# A nanobody interface on an Acidobacteriota L,D-transpeptidase

## The starting design

The starting design is a 112-residue nanobody (VHH) that sits against a helix of its target, an L,D-transpeptidase from Acidobacteriota. Binding has not been measured, and every structure and effect described here is a computed prediction.

Target sequence: MITRRPFWLAILLLALTGCSRQPAPQAPDPQTILQAIPPADSAKYQHIRDMKKWRNPYLIVRADGVALYDSADSAEILVKPEDLLPTLARLPASYWPYGRVVAAQENDVRRFEQDGVAIRRNKGIVGGLLQGAHIAVEWVPAA

Starting nanobody sequence: EVQLVESGGGLVQAGGSLRLSCVASGITISDHSMAWYRQPPGNERDWVATIADDVTIYADSVKGRFTVSRDNAKNTLYLQMNSLEPEDTATYYCWDFDSDIWGQGTLVTVSS

The two are predicted to dock like this:
């Protein structure tokens, strides 16, 4: 009984050969990083009425992009909508005490009719990206 | 009044294709962000795809098989569905993000 494992060795060699032809990714993609955050836990945030008390990421959708409010720096970081997920994935785990949920509001100071179109576009992109990343969204009404 | 009317659903065999249409009235579709959702029998409504201006975004389960597009002259949103699978069986809805208006839905049944 000499040929106990020739089949397994051939499979392993083919897998190693395939992997060696392509460089491994240097870092995980944003979706992989974001999926490691626990799912949204509404019990931790459903009672928050004063958004100054919100501790998860907070987004402001504007005509010129998406502003991410960084409570650690007390500053807004404006990003293009397509850069939203990589930007969120760079945040430390301490920014996610409620799990995979963000607050988002529309900053609707419309100077021109086309600002409304741009805000609606960016809101749609943000909504779609967050849906694709399985991140819950708490839309904050304009007051 | 905003109104969305879906059509193009039907029975199709696995591996087949369908194109769904959503005709809009009361809005100019090119100025709006719109989405396709689907509700499988006995399940919750699931997001499928979003179109905002020239940007399209897809759920992982349909990426590479489905394509969302629109014809601004006809004020119509499309969902081209290729390589259909039985798990794609659902009622498909179009949705206007800004008005929060849904269409009535169109049923797609994919048989094995």
């Amino acid at each position: 009984m000499i040929t106990r494992r020739p089949f397994w060795l051939a499979i392993l060699l083919l897998a190693l050969t395939g992997c060696s032809r392509q460089p491994a990714p240097q870092a995980p993609d944003p979706q992989t990083i974001l999926q490691a955050i626990p799912p949204a836990d509404s019990a931790k945030y459903q009672h928050i009425r004063d958004m100054k008390k919100w501790r998860n990421p907070y987004l402001i959708v504007r005509a010129d992009g998406v502003a991410l409010y960084d409570s650690a720096d007390s500053a807004e970081i404006l990003v293009k909508p397509e850069d939203l997920l990589p930007t969120l994935a760079r945040l430390p785990a301490s920014y996610w005490p409620y799990g995979r949920v963000v607050a988002a509001q529309e900053n609707d100071v419309r100077r021109f009719e086309q600002d409304g179109v741009a805000i609606r576009r960016n809101k749609g992109i943000v909504g779609g990206l967050l849906q694709g990343a399985h991140i819950a969204v708490e839309w904050v009404p304009a007051a | 009044e905003v109104q969305l009317v879906e059509s193009g659903g039907g029975l199709v065999q696995a591996g087949g294709s369908l194109r769904l249409s959503c005709v809009a009235s009361g809005i100019t579709i090119s100025d709006h962000s719109m989405a396709w959702y689907r509700q499988p029998p006995g399940n919750e409504r699931d997001w499928v795809a979003t179109i905002a201006d020239d940007v399209t975004i897809y759920a992982d389960s349909v990426k590479g098989r489905f394509t969302v597009s629109r014809d601004n002259a006809k004020n119509t949103l499309y969902l081209q569905m290729n390589s259909l699978e039985p798990e794609d069986t659902a009622t498909y809805y179009c949705w206007d993000f800004d008005s929060d208006i849904w269409g009535q839905g169109t049923l797609v049944t994919v048989s094995s």

Numbering is sequential along each chain and follows no antibody scheme. In CDR1, Asp31 rests on target Val117, and both Asp31 and Ser33 hydrogen-bond with target Arg120. In CDR2, Asp53 and Asp54 form salt bridges with target Arg121, while Ala52, Val55 and Ile57 gather around target Ile125. Framework Trp47 covers target Gly128, Gln131 and Gly132. In CDR3, Phe97 lies against target Lys123, Gly124 and Trp139, and Asp98 against target Arg120.

Each round modifies the parent sequence, meaning the best design up to that point.

## CDR3 and CDR1 around target Arg120

Round 1 makes p.Asp98Glu, lengthening the CDR3 side chain that touches target Arg120. The variant is predicted to bind far more weakly and cannot be placed reliably on the target. Because the charge is unchanged, the reach or geometry of the side chain probably matters.

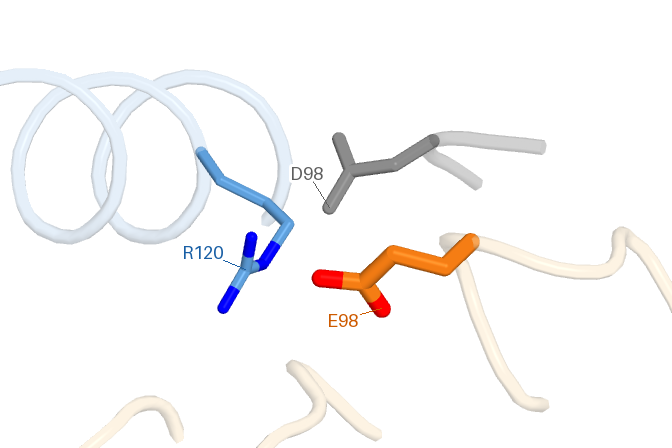
Close-up of p.Asp98Glu, with the old side chain in gray, the new one in orange and target Arg120 in blue. Each close-up shows one of several predicted models, with close polar atoms joined by dashes; the text counts only contacts that most of the models share.

Round 2 puts an aromatic ring at the same contact with target Arg120, through p.Asp98Tyr. The predicted effect is strongly negative. No dependable pose emerges, so lost charge and added bulk both remain possible causes.

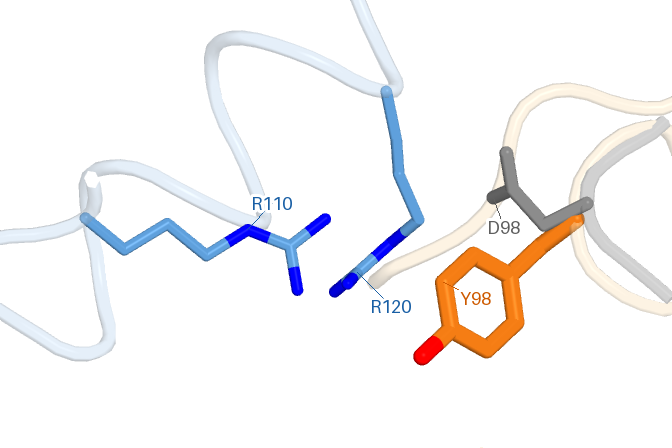
The p.Asp98Tyr variant laid onto the parent pose, beside target Arg110 and Arg120.

In round 3, p.Ser33Gly removes the CDR1 side chain that hydrogen-bonds to the backbone of target Arg120. This is expected to hurt greatly, and the starting design remains the parent sequence. The nanobody's position becomes uncertain, plausibly because glycine lacks the hydroxyl and loosens the loop.

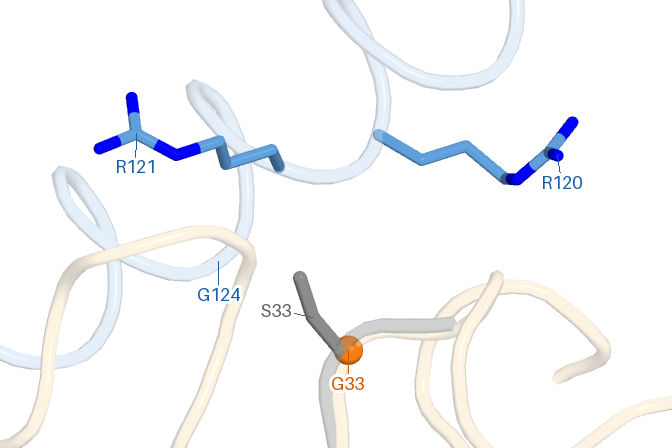
The p.Ser33Gly variant laid onto the parent pose, with target Arg120, Arg121 and Gly124.

## CDR1 and CDR2 along the helix

Round 4 combines p.Asp31Gln and p.Ile57Leu. Binder Asp31 touches target Val117 and makes a backbone hydrogen bond to Arg120, while binder Ile57 lies on target Ile125, Gly128 and Leu129. The pair is predicted to bind much more tightly and becomes the parent sequence.

Gln31 keeps the hydrogen bond but leaves Val117, and Leu57 covers the same patch as isoleucine. Elsewhere, binder Ala52 gains contact with target Gly124, and binder Phe97 loses target Lys123. These modest shifts do not explain so large a gain, and neither substitution can be credited alone.

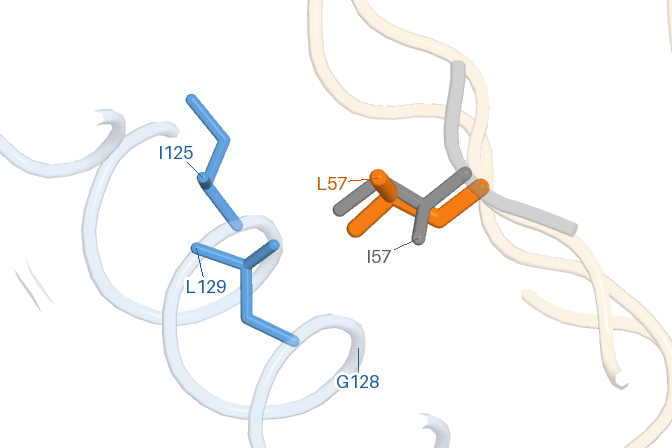
The p.Ile57Leu substitution beside target Ile125, Gly128 and Leu129.

Round 5 introduces p.Asp54Glu at a CDR2 salt bridge with target Arg121. Predicted binding is essentially unchanged, and the parent sequence keeps aspartate. Glu54 preserves the bridge, while binder Gln31 and Ala52 pick up target Val117 and Ile125, respectively. The flexible arginine can apparently accommodate either length of acid.

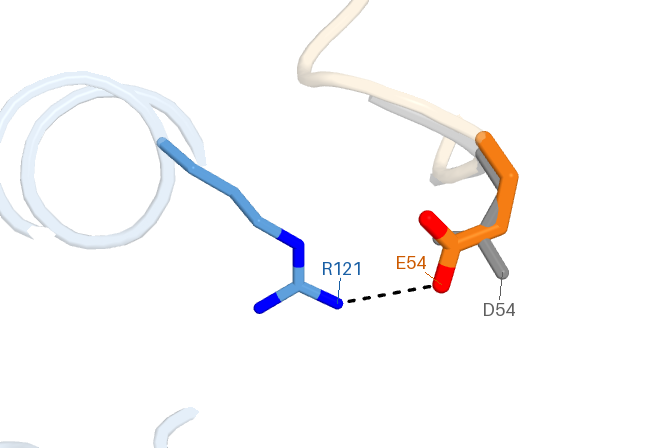
The p.Asp54Glu substitution beside target Arg121.

In round 6, p.Ser33Trp replaces the serine bonded to the backbone of target Arg120 with the largest side chain. The result is a far poorer predicted binder, with no well-defined placement. Crowding against the helix is likely, but glycine is also unfavorable here, which suggests a need for the hydroxyl as well as small size.

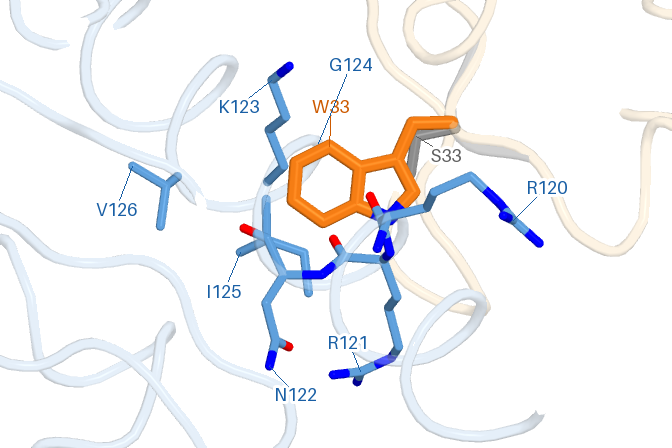
The p.Ser33Trp variant superimposed on the parent pose, with target residues Arg120 through Val126.

## CDR3 and CDR1 near target Lys123 and Gly124

Round 7 tests p.Phe97Leu, where the binder's ring rests on target Gly124. The substitution is computed to be highly unfavorable, and the complex has no trustworthy arrangement. Glycine leaves the helix backbone exposed, and a flat ring may cover that surface better than a branched chain.

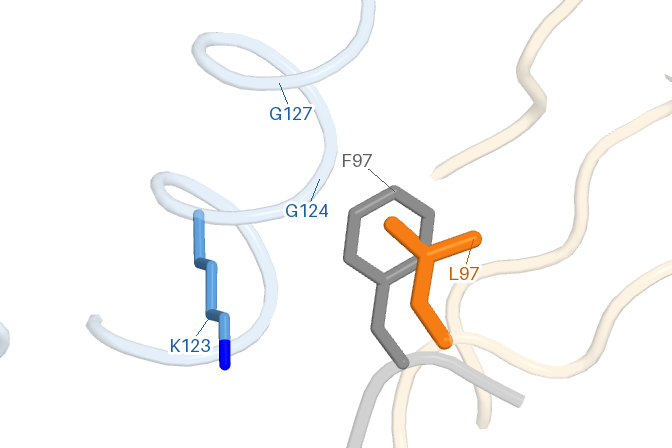
The p.Phe97Leu substitution with target Lys123, Gly124 and Gly127.

Round 8 adds a hydroxyl to the same ring over target Gly124, through p.Phe97Tyr. This is expected to help, and it is carried forward. Tyr97 lies across target Gly124 and Gly127, makes a backbone hydrogen bond to Lys123, and hydrogen-bonds to the backbone of Gly128. Binder Gln31 also regains target Val117. The likely advantage is that tyrosine adds polar bonding while keeping the flat ring.

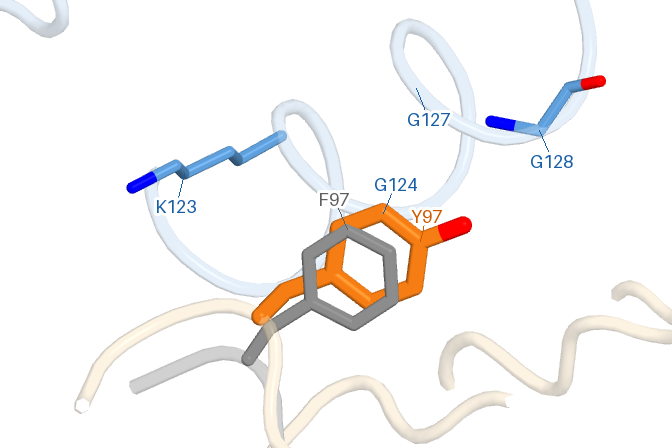
The p.Phe97Tyr substitution with target Lys123, Gly124, Gly127 and Gly128.

Round 9 pairs p.Ser33Ala with p.Asp98Thr. Binder Ser33 bonds to the backbone of target Arg120, and binder Asp98 touches that arginine while lying near the like-charged target Glu106. Together they are predicted to bind far more weakly, without a reliable pose. Any relief of repulsion seems outweighed by loss of the serine hydroxyl, the carboxylate or both.

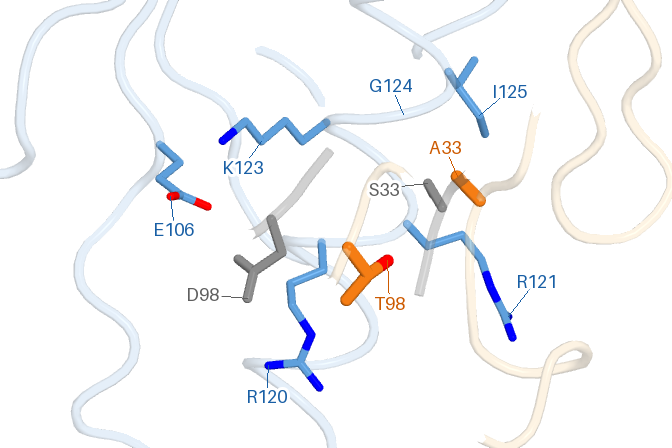
The p.Ser33Ala and p.Asp98Thr substitutions with target Glu106, Arg120, Arg121, Lys123, Gly124 and Ile125.

Round 10 makes p.Asp98Leu alone, swapping the acid near target Glu106 and Arg120 for a nonpolar group of similar shape. The predicted effect is sharply negative, and the binding mode is unresolved. In these largely basic surroundings, the negative charge probably contributes more than it costs.

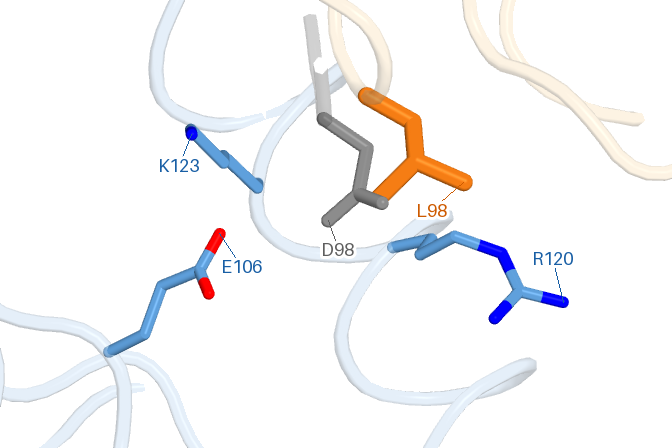
The p.Asp98Leu substitution with target Glu106, Arg120 and Lys123.

## CDR2 at the patch around target Leu129

In round 11, p.Leu57Glu introduces a charge where the binder's leucine meets target Gly128 and Leu129. The variant is a much poorer predicted binder and finds no convincing placement. A plausible cause is the cost of stripping water from a carboxylate against a nonpolar surface.

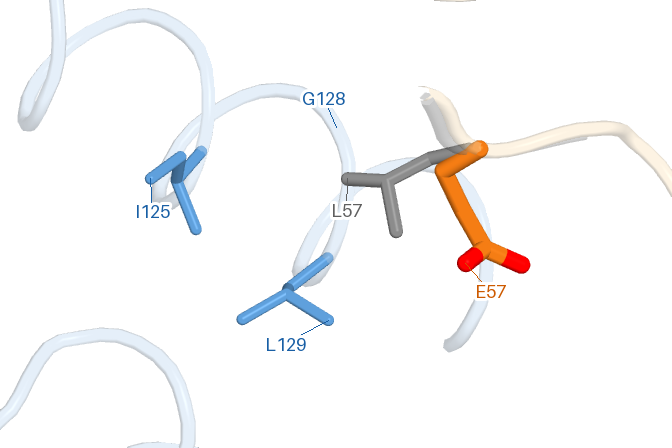
The p.Leu57Glu variant laid onto the parent pose, with target Ile125, Gly128 and Leu129.

Round 12 combines p.Leu57Phe, at the contact with target Gly128 and Leu129, and p.Asp98Tyr, near target Glu106 and Arg120. The combination is computed to be strongly unfavorable and is not kept.

Phe57 extends to target Ile125, Tyr98 still touches Arg120, and binder Tyr97 gains packing against target Lys123 and Trp139. However, binder Trp47 loses target Gly128, and binder Ala52 and Asp54 lose target Arg121. Since p.Asp98Tyr alone is very unfavorable in round 2, it may account for the decline, leaving the effect of phenylalanine unknown.

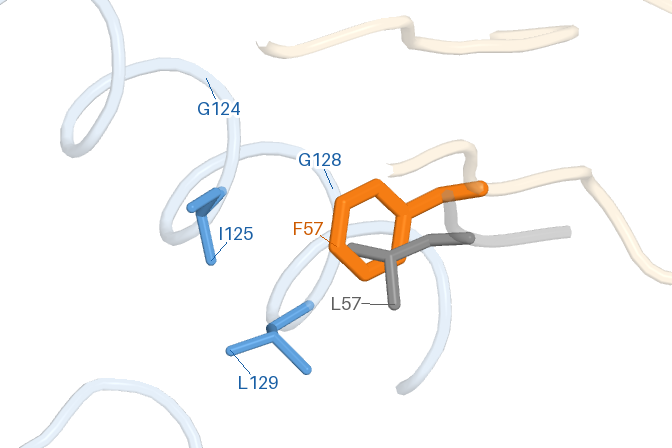
The p.Leu57Phe substitution with target Gly124, Ile125, Gly128 and Leu129.

Round 13 applies p.Leu57Tyr to the leucine lying on target Gly128 and Leu129. The variant is predicted to bind more tightly and becomes the parent sequence.

Tyr57 spans target Ile125, Gly128 and Leu129. New hydrogen bonds join binder His32 to target Arg120 and binder Asp60 to target His134, and binder Thr50 meets target Gly128. The Trp47, Ala52 and Asp54 contacts lost in round 12 disappear here too, so they appear dispensable. The broader ring may fill the patch better and shift how the nanobody sits, although its hydroxyl has no evident partner.

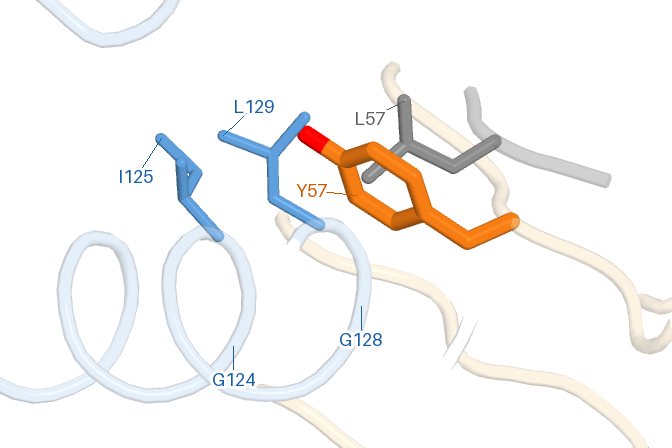
The p.Leu57Tyr substitution with target Gly124, Ile125, Gly128 and Leu129.

## The loops facing target Arg120 to Gly124

Round 14 makes p.Asp98Pro. In the current parent sequence, Asp98 forms salt bridges with target Arg110 and Lys123, touches Arg120 and remains near Glu106. The substitution is expected to hurt severely, and no clear pose results. Proline cannot form those bridges and may also distort CDR3.

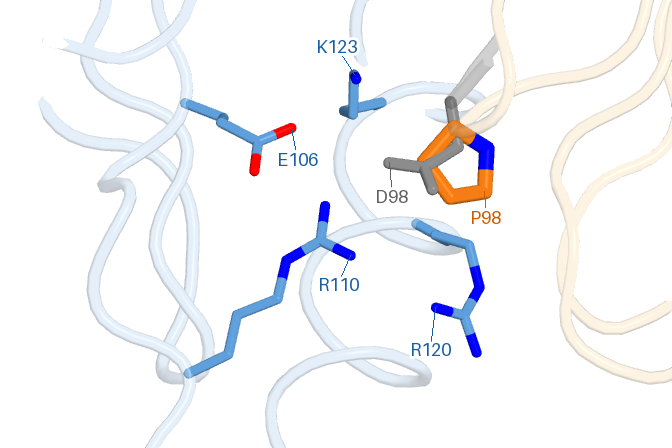
The p.Asp98Pro variant superimposed on the parent pose, with target Glu106, Arg110, Arg120 and Lys123.

In round 15, p.His32Gln replaces a CDR1 ring that both leans on and hydrogen-bonds to target Arg120. The predicted effect is negative, so histidine stays. Gln32 only grazes the arginine, although binder Asp54 recovers its salt bridge with target Arg121. The rigid ring probably holds Arg120 better than a flexible amide does.

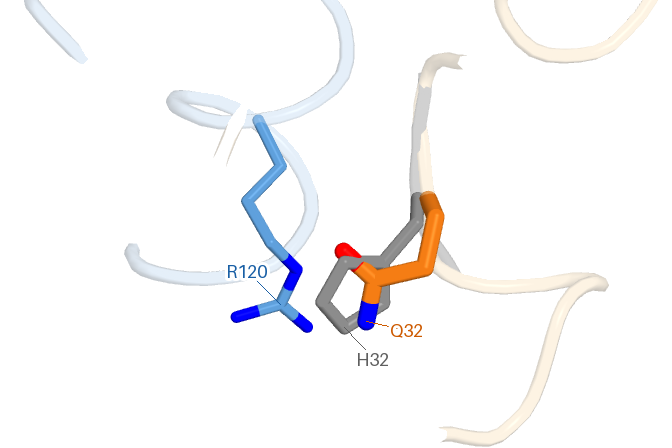
The p.His32Gln substitution beside target Arg120.

Round 16 tests p.Ala52Tyr, enlarging a CDR2 residue that sits against target Gly124. This variant is predicted to bind much more weakly and is not retained. Its placement is uncertain, possibly because a space that fits a methyl group cannot take a ring.

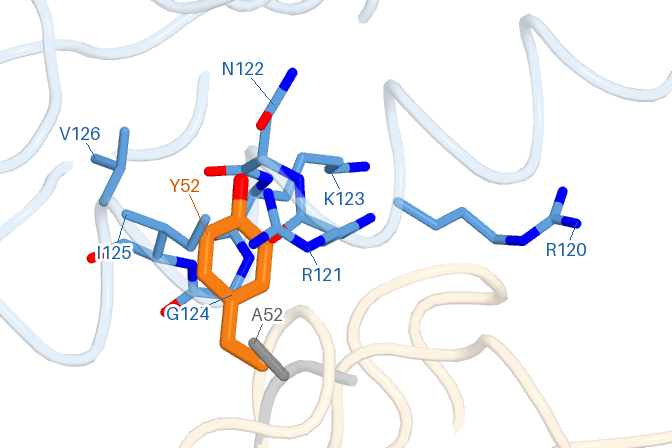
The p.Ala52Tyr variant laid onto the parent pose, with target residues Arg120 through Val126.

## The interface as a whole

The best design comes from round 13 and is a far better predicted binder than the start, with a confidently modelled interface. Relative to the starting sequence it carries p.Asp31Gln, p.Ile57Tyr (by way of leucine) and p.Phe97Tyr.

Final nanobody sequence: EVQLVESGGGLVQAGGSLRLSCVASGITISQHSMAWYRQPPGNERDWVATIADDVTYYADSVKGRFTVSRDNAKNTLYLQMNSLEPEDTATYYCWDYDSDIWGQGTLVTVSS

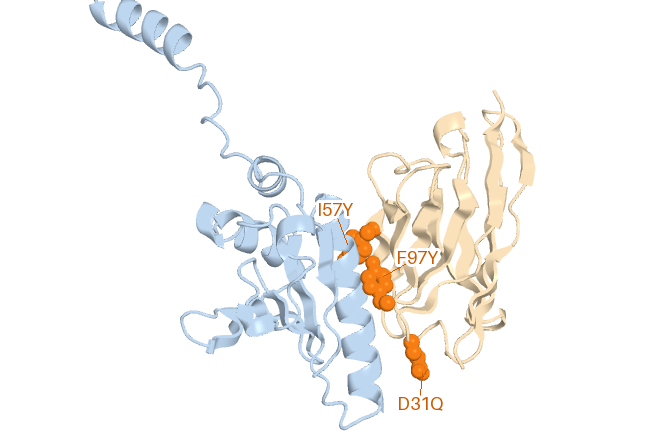
The final complex, with the target in pale blue, the binder in pale orange and the side chains that differ from the start as orange spheres.

The predictions favor aromatic side chains along the target's glycine-rich helix face. Binder Tyr97 covers target Lys123, Gly124, Gly127 and Trp139, keeps its backbone hydrogen bond to Lys123, and now bonds to Gln131, as does binder Tyr37. Binder Tyr57 covers the nonpolar patch of target Ile125, Gly128 and Leu129.

Around target Arg120, they favor precisely placed polar groups on the binder: histidine at 32, serine at 33, and aspartate at 98, which pairs with target Arg110 and Lys123. Gln31 belongs to the favored design, but its own contribution is not isolated. Binder Asp53 keeps its salt bridge with target Arg121 and is untested, while either acid serves about equally at binder position 54.

The predictions argue against bulk at binder positions 33 and 52, glycine at 33, glutamine at 32, an acid at 57 and leucine in place of the ring at 97. They also disfavor every tested replacement of Asp98, even glutamate.